Student: The target is L-2-amino-thiazoline-4-carboxylic acid hydrolase from unclassified Methanomassiliicoccales, possibly just one domain of it.

Target sequence: MGELKNIAYSRDEKEAMLGQAMSQWWLGAIATMMKAMGPEATMKAYGPTMRQIGRDWANQFVKEKGFKGHDAMATASVIRMWESMMGIEGKVLEASPDKVVVRNTSCPLAKAMPQACESLECAIWGHLDVISPGYRFESRANMTKGDPYCEWCIEKKR

Starting binder: MDFKKFFKLEVKVILKAFGIDPSSSKEEREKAVKKIVKTVVEQLKEMFEWSDEKAEEMLKLFEDVLLE

Here is the predicted structure of the unmutated complex.
Amino acid sequence: MGELKNIAYSRDEKEAMLGQAMSQWWLGAIATMMKAMGPEATMKAYGPTMRQIGRDWANQFVKEKGFKGHDAMATASVIRMWESMMGIEGKVLEASPDKVVVRNTSCPLAKAMPQACESLECAIWGHLDVISPGYRFESRANMTKGDPYCEWCIEKKR
Amino acid sequence: MDFKKFFKLEVKVILKAFGIDPSSSKEEREKAVKKIVKTVVEQLKEMFEWSDEKAEEMLKLFEDVLLE
């Protein structure tokens, strides 16, 4: 009787695999819920949870990394880290303590339903709740809605 | 970052949305999770045009994370 190979991943490899799988799982989960209950009920159930997830991740990041900033650049930096881990590519168009604008031109989710992006925006608001509570988030363009790129802004509230 | 916490929080939302009683036995919850994972993978397979092999790989990955 031959033995099967013991194929094992290291701890770091498992974390990278889970990070890459995170967007796919959550996209599939949203699609599944939308098929079962429609877009409005899905976002009513899912939005608050995603915002809390965003707060939890921001709190963990601040605690683990000693992150100290509280302006638009602070939260935008954390959001771009998450975007990079998800395979989203783009550039910073504006960056100051009061305002950051980012344009993303490549995204694995570009042809997904808009609700996938709406749920991520809830998580962005969760990050703002923790890191930069005097700031707001605005989506200016979105590839899931037919735009040629995504563009978002984090800006100090007036 | 603890990605397993993310998946577990999301599965709780999905179970609640599909009416799975939080007082259900571990066996009943695990059965429900496996059914949900299968459905999610089917949606993703269609979305991303995954091969049967890729879909099976992702099924095992999600089950491993969510049932451990």

Tutor: The structures and binding effects here all come from computation, with nothing measured.

Student: The first trial changes the binder by Phe3Tyr + Gln43Asn + Leu66Phe. Phe3 lies against the target's Leu18, Gly19, Met22 and Trp82, Gln43 grazes Ala31, Thr32 and Lys35, and Leu66 rests on Trp25. Does this leave binding intact?

Tutor: Yes, and it is predicted to improve it, so this becomes the running best. Tyr3 keeps its neighbours except Trp82, and Phe66 stays on the target's Trp25. Asn43 hydrogen-bonds to Thr32 and Lys35, while the binder's Glu46 gains a salt bridge to that lysine. These polar links may help, though no change is isolated.

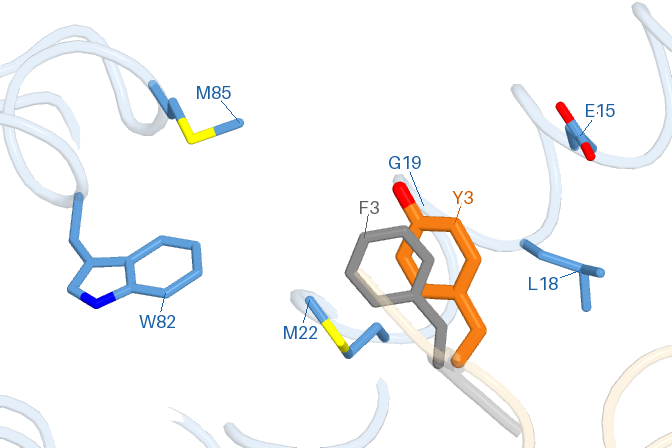
Phe3Tyr near the target's Leu18, Gly19, Met22 and Trp82, with the old side chain gray, the new one orange and target residues blue. Only one of the repeated predictions is pictured each time, with dashes for its possible hydrogen bonds; a bond that most other predictions lack is treated as absent in the text.

Student: Next is Met1Pro + Phe6Ser + Phe7Met + Ile14Val. All four touch the target: Met1 at Met22, Trp57 and Trp82, Phe6 at Met22, Ile53 and Trp57, Phe7 at Ala21, Met22 and Trp25, and Ile14 at Trp25. How does affinity change?

Tutor: It is predicted to rise, and all four carry forward. Pro1 meets the target's Tyr9, Trp57 and Trp82, Ser6 hydrogen-bonds to Trp57, Met7 keeps Ala21 and Met22, and Val14 makes only light contact. Smaller side chains may let the first helix settle better.

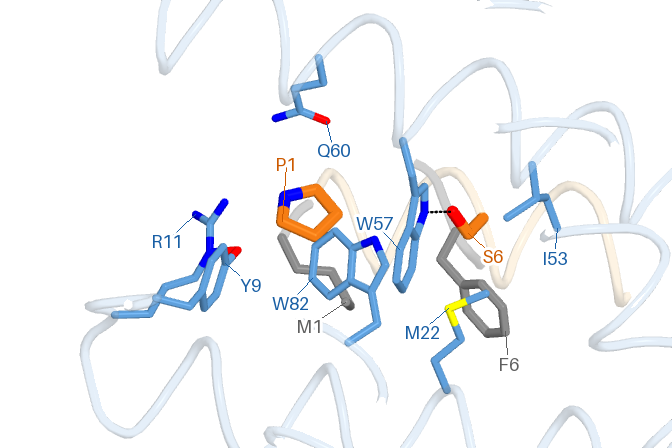
Met1Pro and Phe6Ser with the target's Tyr9, Met22, Ile53, Trp57 and Trp82.

Student: How would you characterise the impact of Pro1Ala + Ser6His + Val37Ile + Phe62Trp on the bound state? Pro1 and Ser6 have the contacts you just described, Val37 touches the target's Trp25, and Phe62 touches Ala21 and Trp25.

Tutor: The modelled bound state is strongly destabilised. His6 hydrogen-bonds to the target's Asp56 and Trp57, Trp62 bonds to Ala21's backbone, and Ile37 stays on Trp25. But Ala1 leaves both tryptophans, and the binder's Asp2 loses its backbone bond to Gln60. A loosened N-terminus may outweigh the gains.

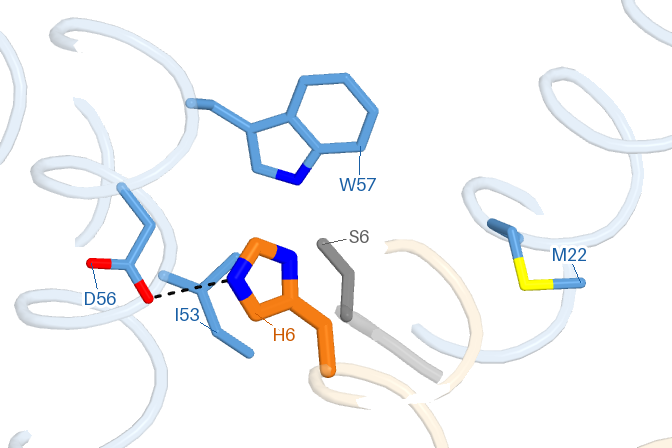
Ser6His beside the target's Met22, Ile53, Asp56 and Trp57.

Student: Take Asp2Leu + Ser6Ala + Leu9Gln + Ile36Met. Asp2 and Ser6 bond to the target's Gln60 and Trp57, Leu9 skims Thr49, Ile53 and Asp56, and Ile36 skims Trp25. I claim this variant and the running best bind about equally. True or false?

Tutor: False; it is predicted to bind far worse. Leu2 touches the target's Trp57 and Gln60, Ala6 and Gln9 touch Ile53, and Met36 reaches Trp25. Both hydrogen bonds vanish, however, and Pro1 comes off Trp57 and Trp82, again suggesting that the N-terminal hold matters.

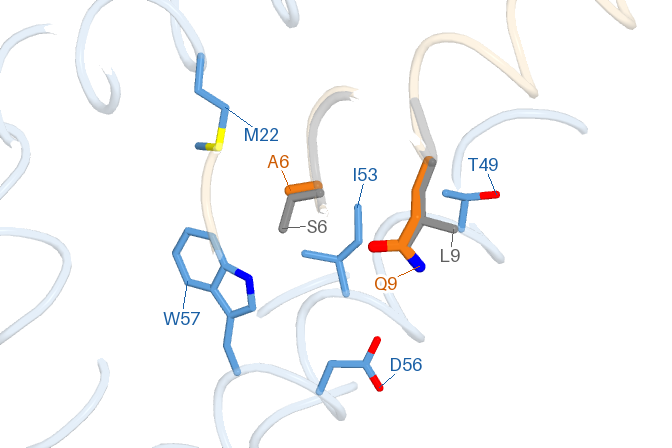
Ser6Ala and Leu9Gln near the target's Thr49, Ile53, Asp56 and Trp57.

Student: Does the binder bind better with Phe62Tyr alone? That ring, in the third helix, sits against the target's Ala21 and Trp25.

Tutor: No, about the same in the prediction, so Phe62 stays. Tyrosine keeps both contacts and adds hydrogen bonding to the target's backbone there. That may merely repay the cost of taking its hydroxyl out of water.

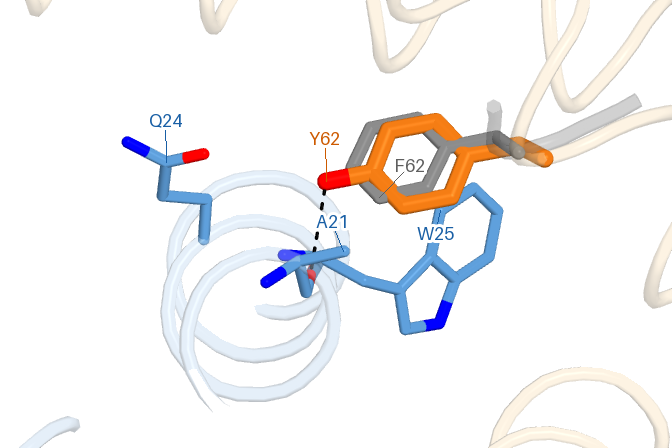
Phe62Tyr with the target's Ala21, Gln24 and Trp25.

Student: Thr39, in the second helix, only brushes the target's Thr32. Does Thr39Tyr leave binding intact?

Tutor: Yes, predicted binding is essentially untouched, and Thr39 remains. The ring leans more fully on the target's Thr32 but finds no other partner, which suggests a peripheral position.

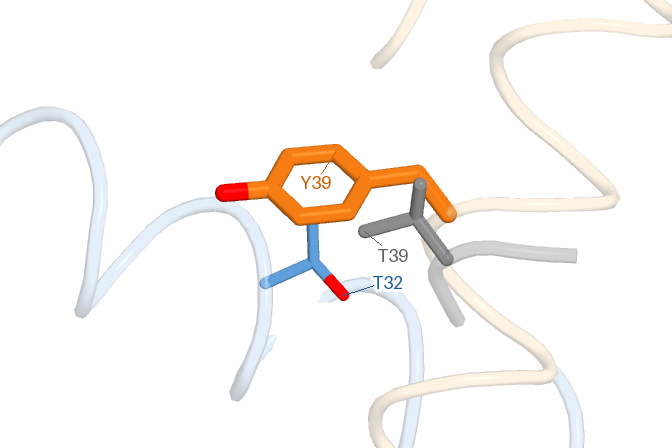
Thr39Tyr next to the target's Thr32.

Student: How does Pro1Ala + Tyr3Ile + Phe62Leu + Phe66Tyr change affinity? Pro1 touches the target's Tyr9, Trp57 and Trp82, and Tyr3 spans Glu15, Leu18, Gly19, Met22 and Trp57. Both phenylalanines meet Trp25.

Tutor: It probably lowers it a great deal. The prediction yields no trustworthy bound arrangement, so there are no new contacts to read. Removing rings from both ends of the binder may be too much, but the blame cannot be divided.

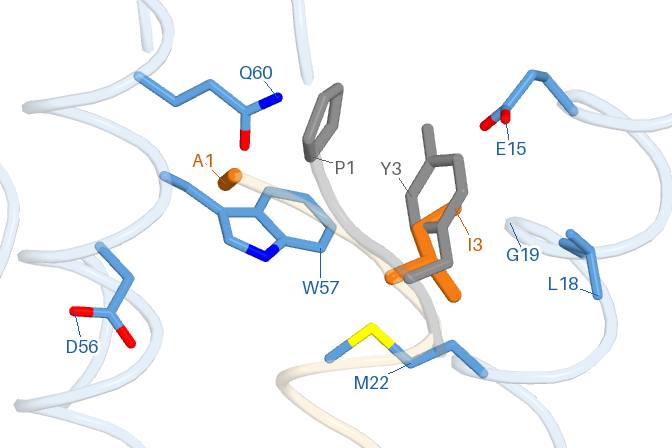
Tyr3Ile and Pro1Ala, laid onto the earlier design's pose, near the target's Leu18, Met22, Trp57 and Gln60.

Student: What does Pro1Gly + Glu10Arg + Val14Ile + Leu44Trp do to the bound state? Besides Pro1's contacts, Glu10 lies among the target's Trp25, Trp26, Ile53 and Tyr46, hydrogen-bonding to the last. Val14 grazes Trp25, Ala29, Met33 and Tyr46, and Leu44 covers Gln24 and Gly28.

Tutor: It is predicted to be greatly destabilised, and again the binder cannot be placed reliably. A long, charged arginine among hydrophobic residues could be responsible, as could a bulky tryptophan facing the target's Gly28 or the loss of proline.

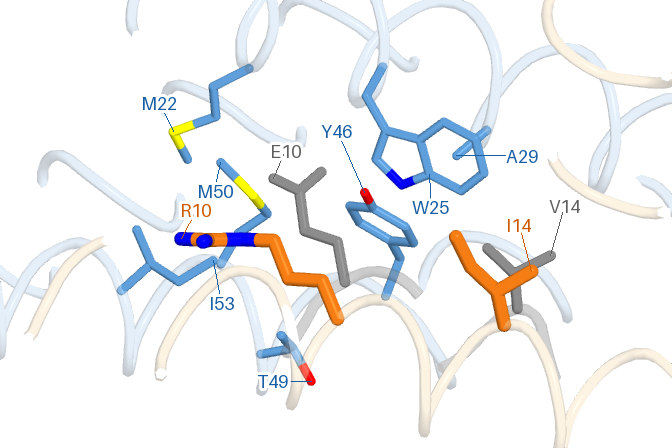
Glu10Arg and Val14Ile, laid onto the earlier design's pose, among the target's Trp25, Ala29, Tyr46 and Ile53.

Student: Phe48 rests on the target's Leu27. Is it true that the Phe48Tyr variant and the running best bind about equally?

Tutor: True, as computed, and Phe48 is retained. Tyr48 only skims the target's Gln24, Leu27 and Ala112. Loosening that contact costs little, so it probably contributes little.

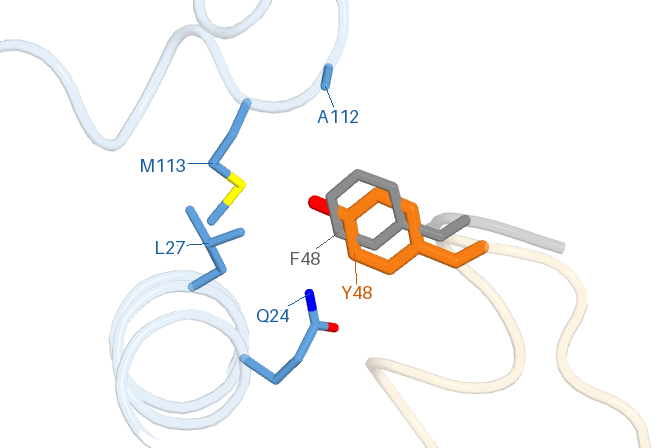
Phe48Tyr near the target's Gln24, Leu27, Ala112 and Met113.

Student: Is binding better with Leu9Lys + Ala17Asn + Leu44Ile + Met58His? Leu9 lightly touches the target's Thr49, Ile53 and Asp56, Ala17 meets Met37, Leu44 covers Gln24 and Gly28, and Met58 meets Ala21 and Gln24.

Tutor: No, it is predicted to be far worse. Lys9 forms a salt bridge with the target's Asp56, Asn17 touches Met33 and Met37, Ile44 keeps leucine's partners, and His58 retains Ala21. These contacts don't explain the drop. Perhaps polar asparagine sits poorly against methionines, or the binder's own helices suffer.

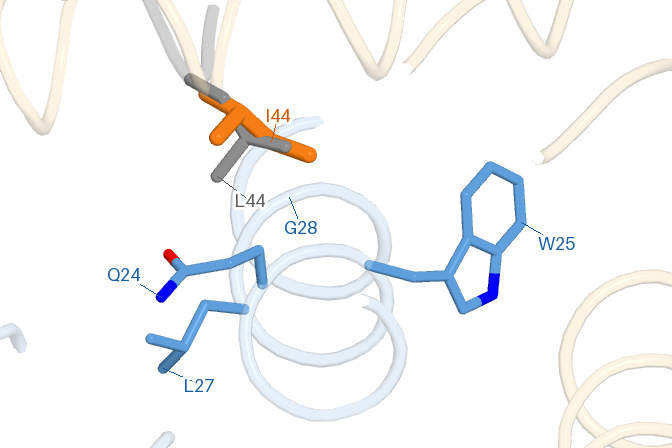
Leu44Ile facing the target's Gln24, Trp25, Leu27 and Gly28.

Student: Phe66, near the binder's C-terminus, lies against the target's Trp25. Does Phe66Tyr on its own leave binding intact?

Tutor: No, it is predicted to impair binding. Tyr66 keeps the contact and even hydrogen-bonds to the target's Trp25, so the contacts alone give no reason. Leucine and phenylalanine are both nonpolar, and burying a hydroxyl here may cost more than the bond returns.

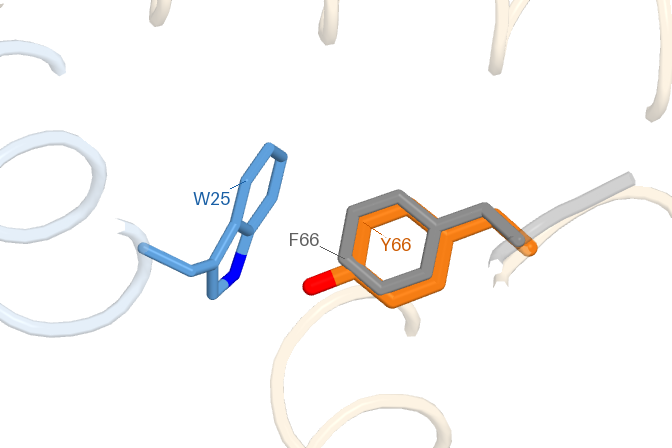
Phe66Tyr against the target's Trp25.

Student: How does Glu10Tyr + Val14Tyr + Val65Leu affect affinity? Glu10 bonds to the target's Tyr46 beside Trp25, Trp26 and Ile53, Val14 lightly touches the patch around Ala29 and Met33, and Val65 grazes Leu18.

Tutor: It probably lowers it sharply. Tyr10 reaches the target's Met22, Ala29 and Met50 and hydrogen-bonds to Trp26, Tyr14 bonds to Ile30's backbone, and Leu65 has no lasting partner. Yet the binder's Lys4, Ser6 and Val13 lose contacts, so two large rings may be wedging the helix out of place.

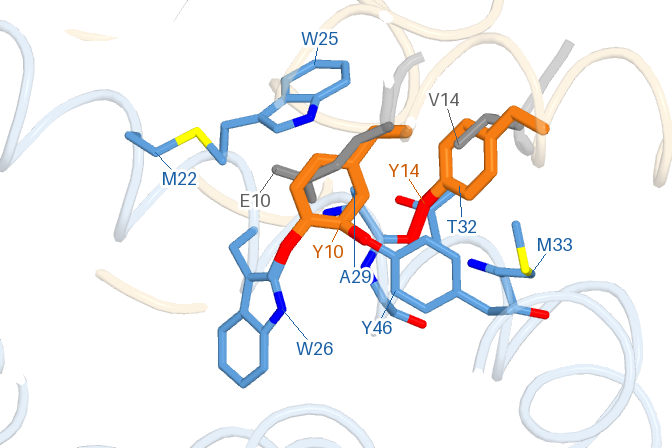
Glu10Tyr and Val14Tyr among the target's Trp25, Trp26, Ala29, Ile30, Met33 and Tyr46.

Student: How does the bound state respond to Pro1Leu + Phe18Gln + Val40Thr + Phe48Leu? Pro1 touches the target's Tyr9, Trp57 and Trp82, Phe18 covers Thr32 and Ala36, Val40 meets Trp25, Gly28, Ala29 and Thr32, and Phe48 meets Leu27.

Tutor: It is heavily destabilised in the model. Leu1 keeps only the target's Trp57, while Gln18 and Leu48 make just glancing contact. Thr40 gains a hydrogen bond to Thr32, which probably cannot replace the nonpolar contact lost across several sites.

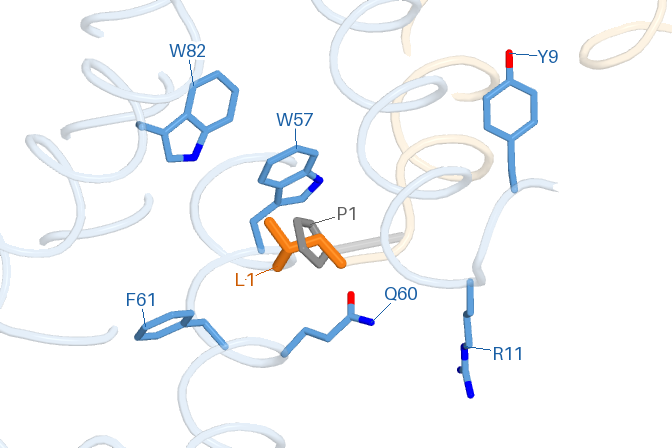
Pro1Leu near the target's Tyr9, Trp57, Gln60 and Trp82.

Student: Lys5 makes only fleeting contact with the target's Asp56. Lys5Arg binds about as well as the running best: true or false?

Tutor: True, by prediction, so Lys5 stays. Arg5 forms a salt bridge with the target's Asp56, but both side chains are positive, and such pairs often add little where water competes.

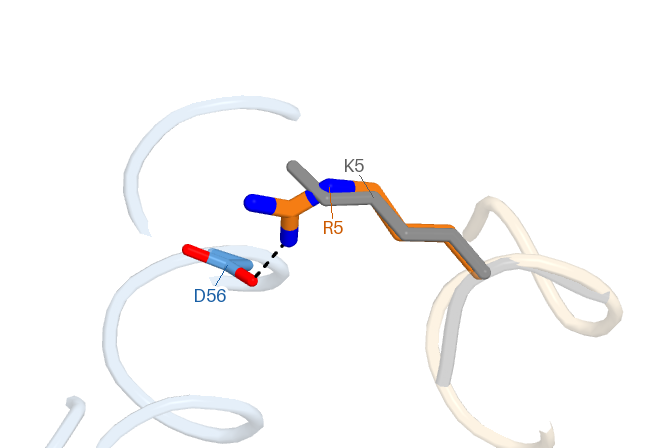
Lys5Arg beside the target's Asp56.

Student: Phe18 lies over the target's Thr32 and Ala36. Does the binder bind better with Phe18Ile alone?

Tutor: No, far worse according to the prediction. Ile18 has no consistent contact with the target, and the binder's Val40, Met47 and Trp50 lose contacts too. Glutamine also hardly reached this patch, so the ring's size and shape seem necessary, beyond simple hydrophobicity.

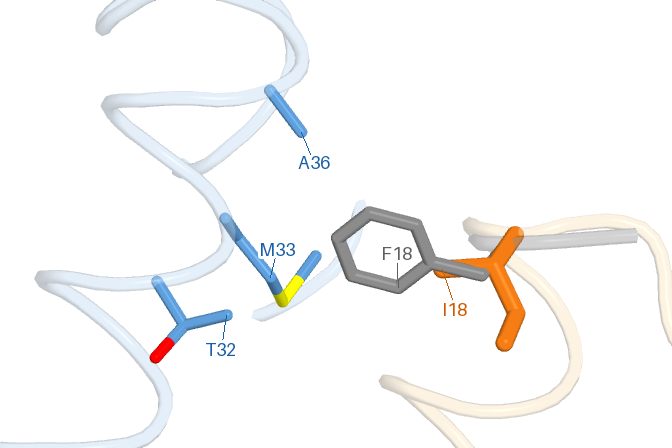
Phe18Ile near the target's Thr32, Met33 and Ala36.

Student: Does Glu10Ile leave binding intact? Glu10 hydrogen-bonds to the target's Tyr46 and also touches Trp25, Trp26 and Ile53.

Tutor: Yes, and predicted binding improves, making this the running best. Ile10 gives up the hydrogen bond but keeps all those neighbours and adds the target's Met22. The binder's Met7 also gains contact and a backbone hydrogen bond with Trp25. This hydrophobic hollow probably prefers a compact, uncharged occupant, which fits the losses in groups carrying arginine or tyrosine here.

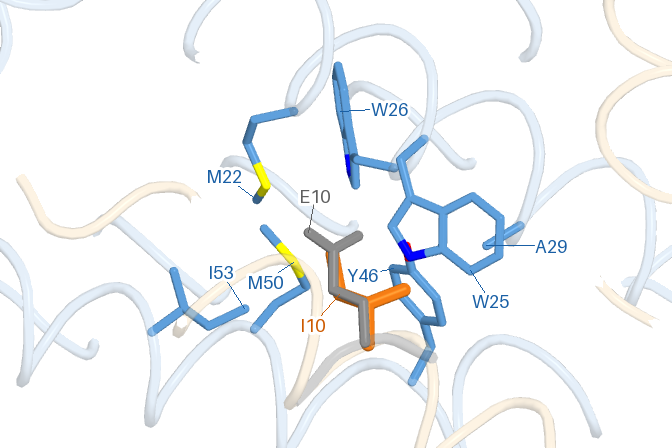
Glu10Ile among the target's Met22, Trp25, Trp26, Tyr46 and Ile53.

Student: How does Tyr3Leu + Val11Lys + Met47Ile + Phe62Leu change affinity? Tyr3 spans the target's Glu15, Leu18, Gly19, Met22 and Trp57, Val11 touches Trp25, Met47 brushes Ala31 and Met113, and Phe62 meets Ala21, Gln24 and Trp25.

Tutor: It probably lowers it. Leu3 loses the target's Glu15 and Gly19, Leu62 keeps only Trp25, and Ile47 just grazes Ala31. Lys11 brings a charge beside Trp25. That charge or the reduced coverage could account for the decline.

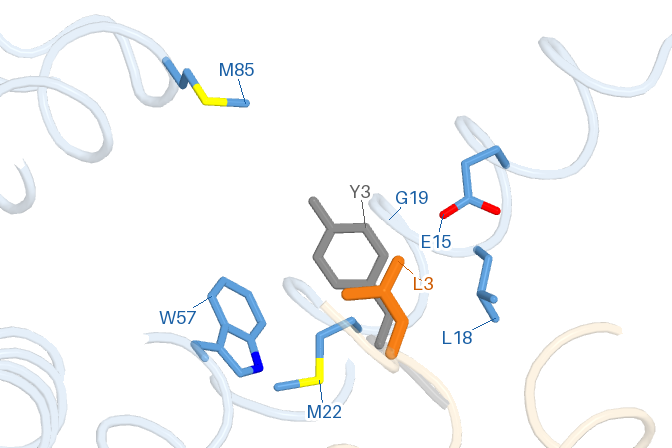
Tyr3Leu near the target's Glu15, Leu18, Gly19, Met22 and Trp57.

Student: Which design comes out best overall?

Tutor: The one carrying Met1Pro + Phe3Tyr + Phe6Ser + Phe7Met + Glu10Ile + Ile14Val + Gln43Asn + Leu66Phe. It is predicted to bind far better than the start, with a confidently modelled interface.

Final binder: PDYKKSMKLIVKVVLKAFGIDPSSSKEEREKAVKKIVKTVVENLKEMFEWSDEKAEEMLKLFEDVFLE

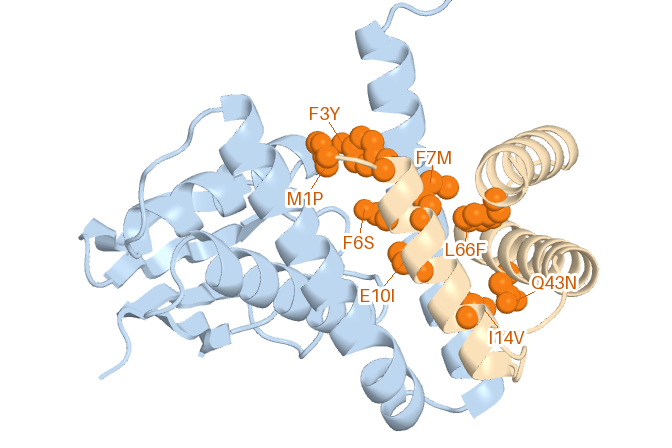
The whole final complex, with the target pale blue, the binder pale orange and side chains that differ from the start as orange spheres.

Student: What does this target want from a binder?

Tutor: The predictions favor nonpolar cover around the target's Met22 and Trp25, supplied by binder residues including Met7, Ile10, Val40, Phe62 and Phe66. Single changes make the clearest case for a compact hydrophobe at position 10, phenylalanine at 18 over the target's Thr32 and Ala36, and a ring without a hydroxyl at 66.

With support only from grouped changes, they also favor Pro1 against the target's Trp57 and Trp82, aromatic rings at 3 and 62, Ser6 bonding to Trp57, and Asn43 bonding to Thr32 and Lys35. Binder positions 5, 39, 48 and 62 tolerate the single substitutions tried.

They argue for avoiding charge at 10, large rings at 10 and 14 together, and a loosened N-terminus. An extra hydrogen bond or salt bridge is not enough to earn better predicted binding, especially when nonpolar contact is lost in exchange.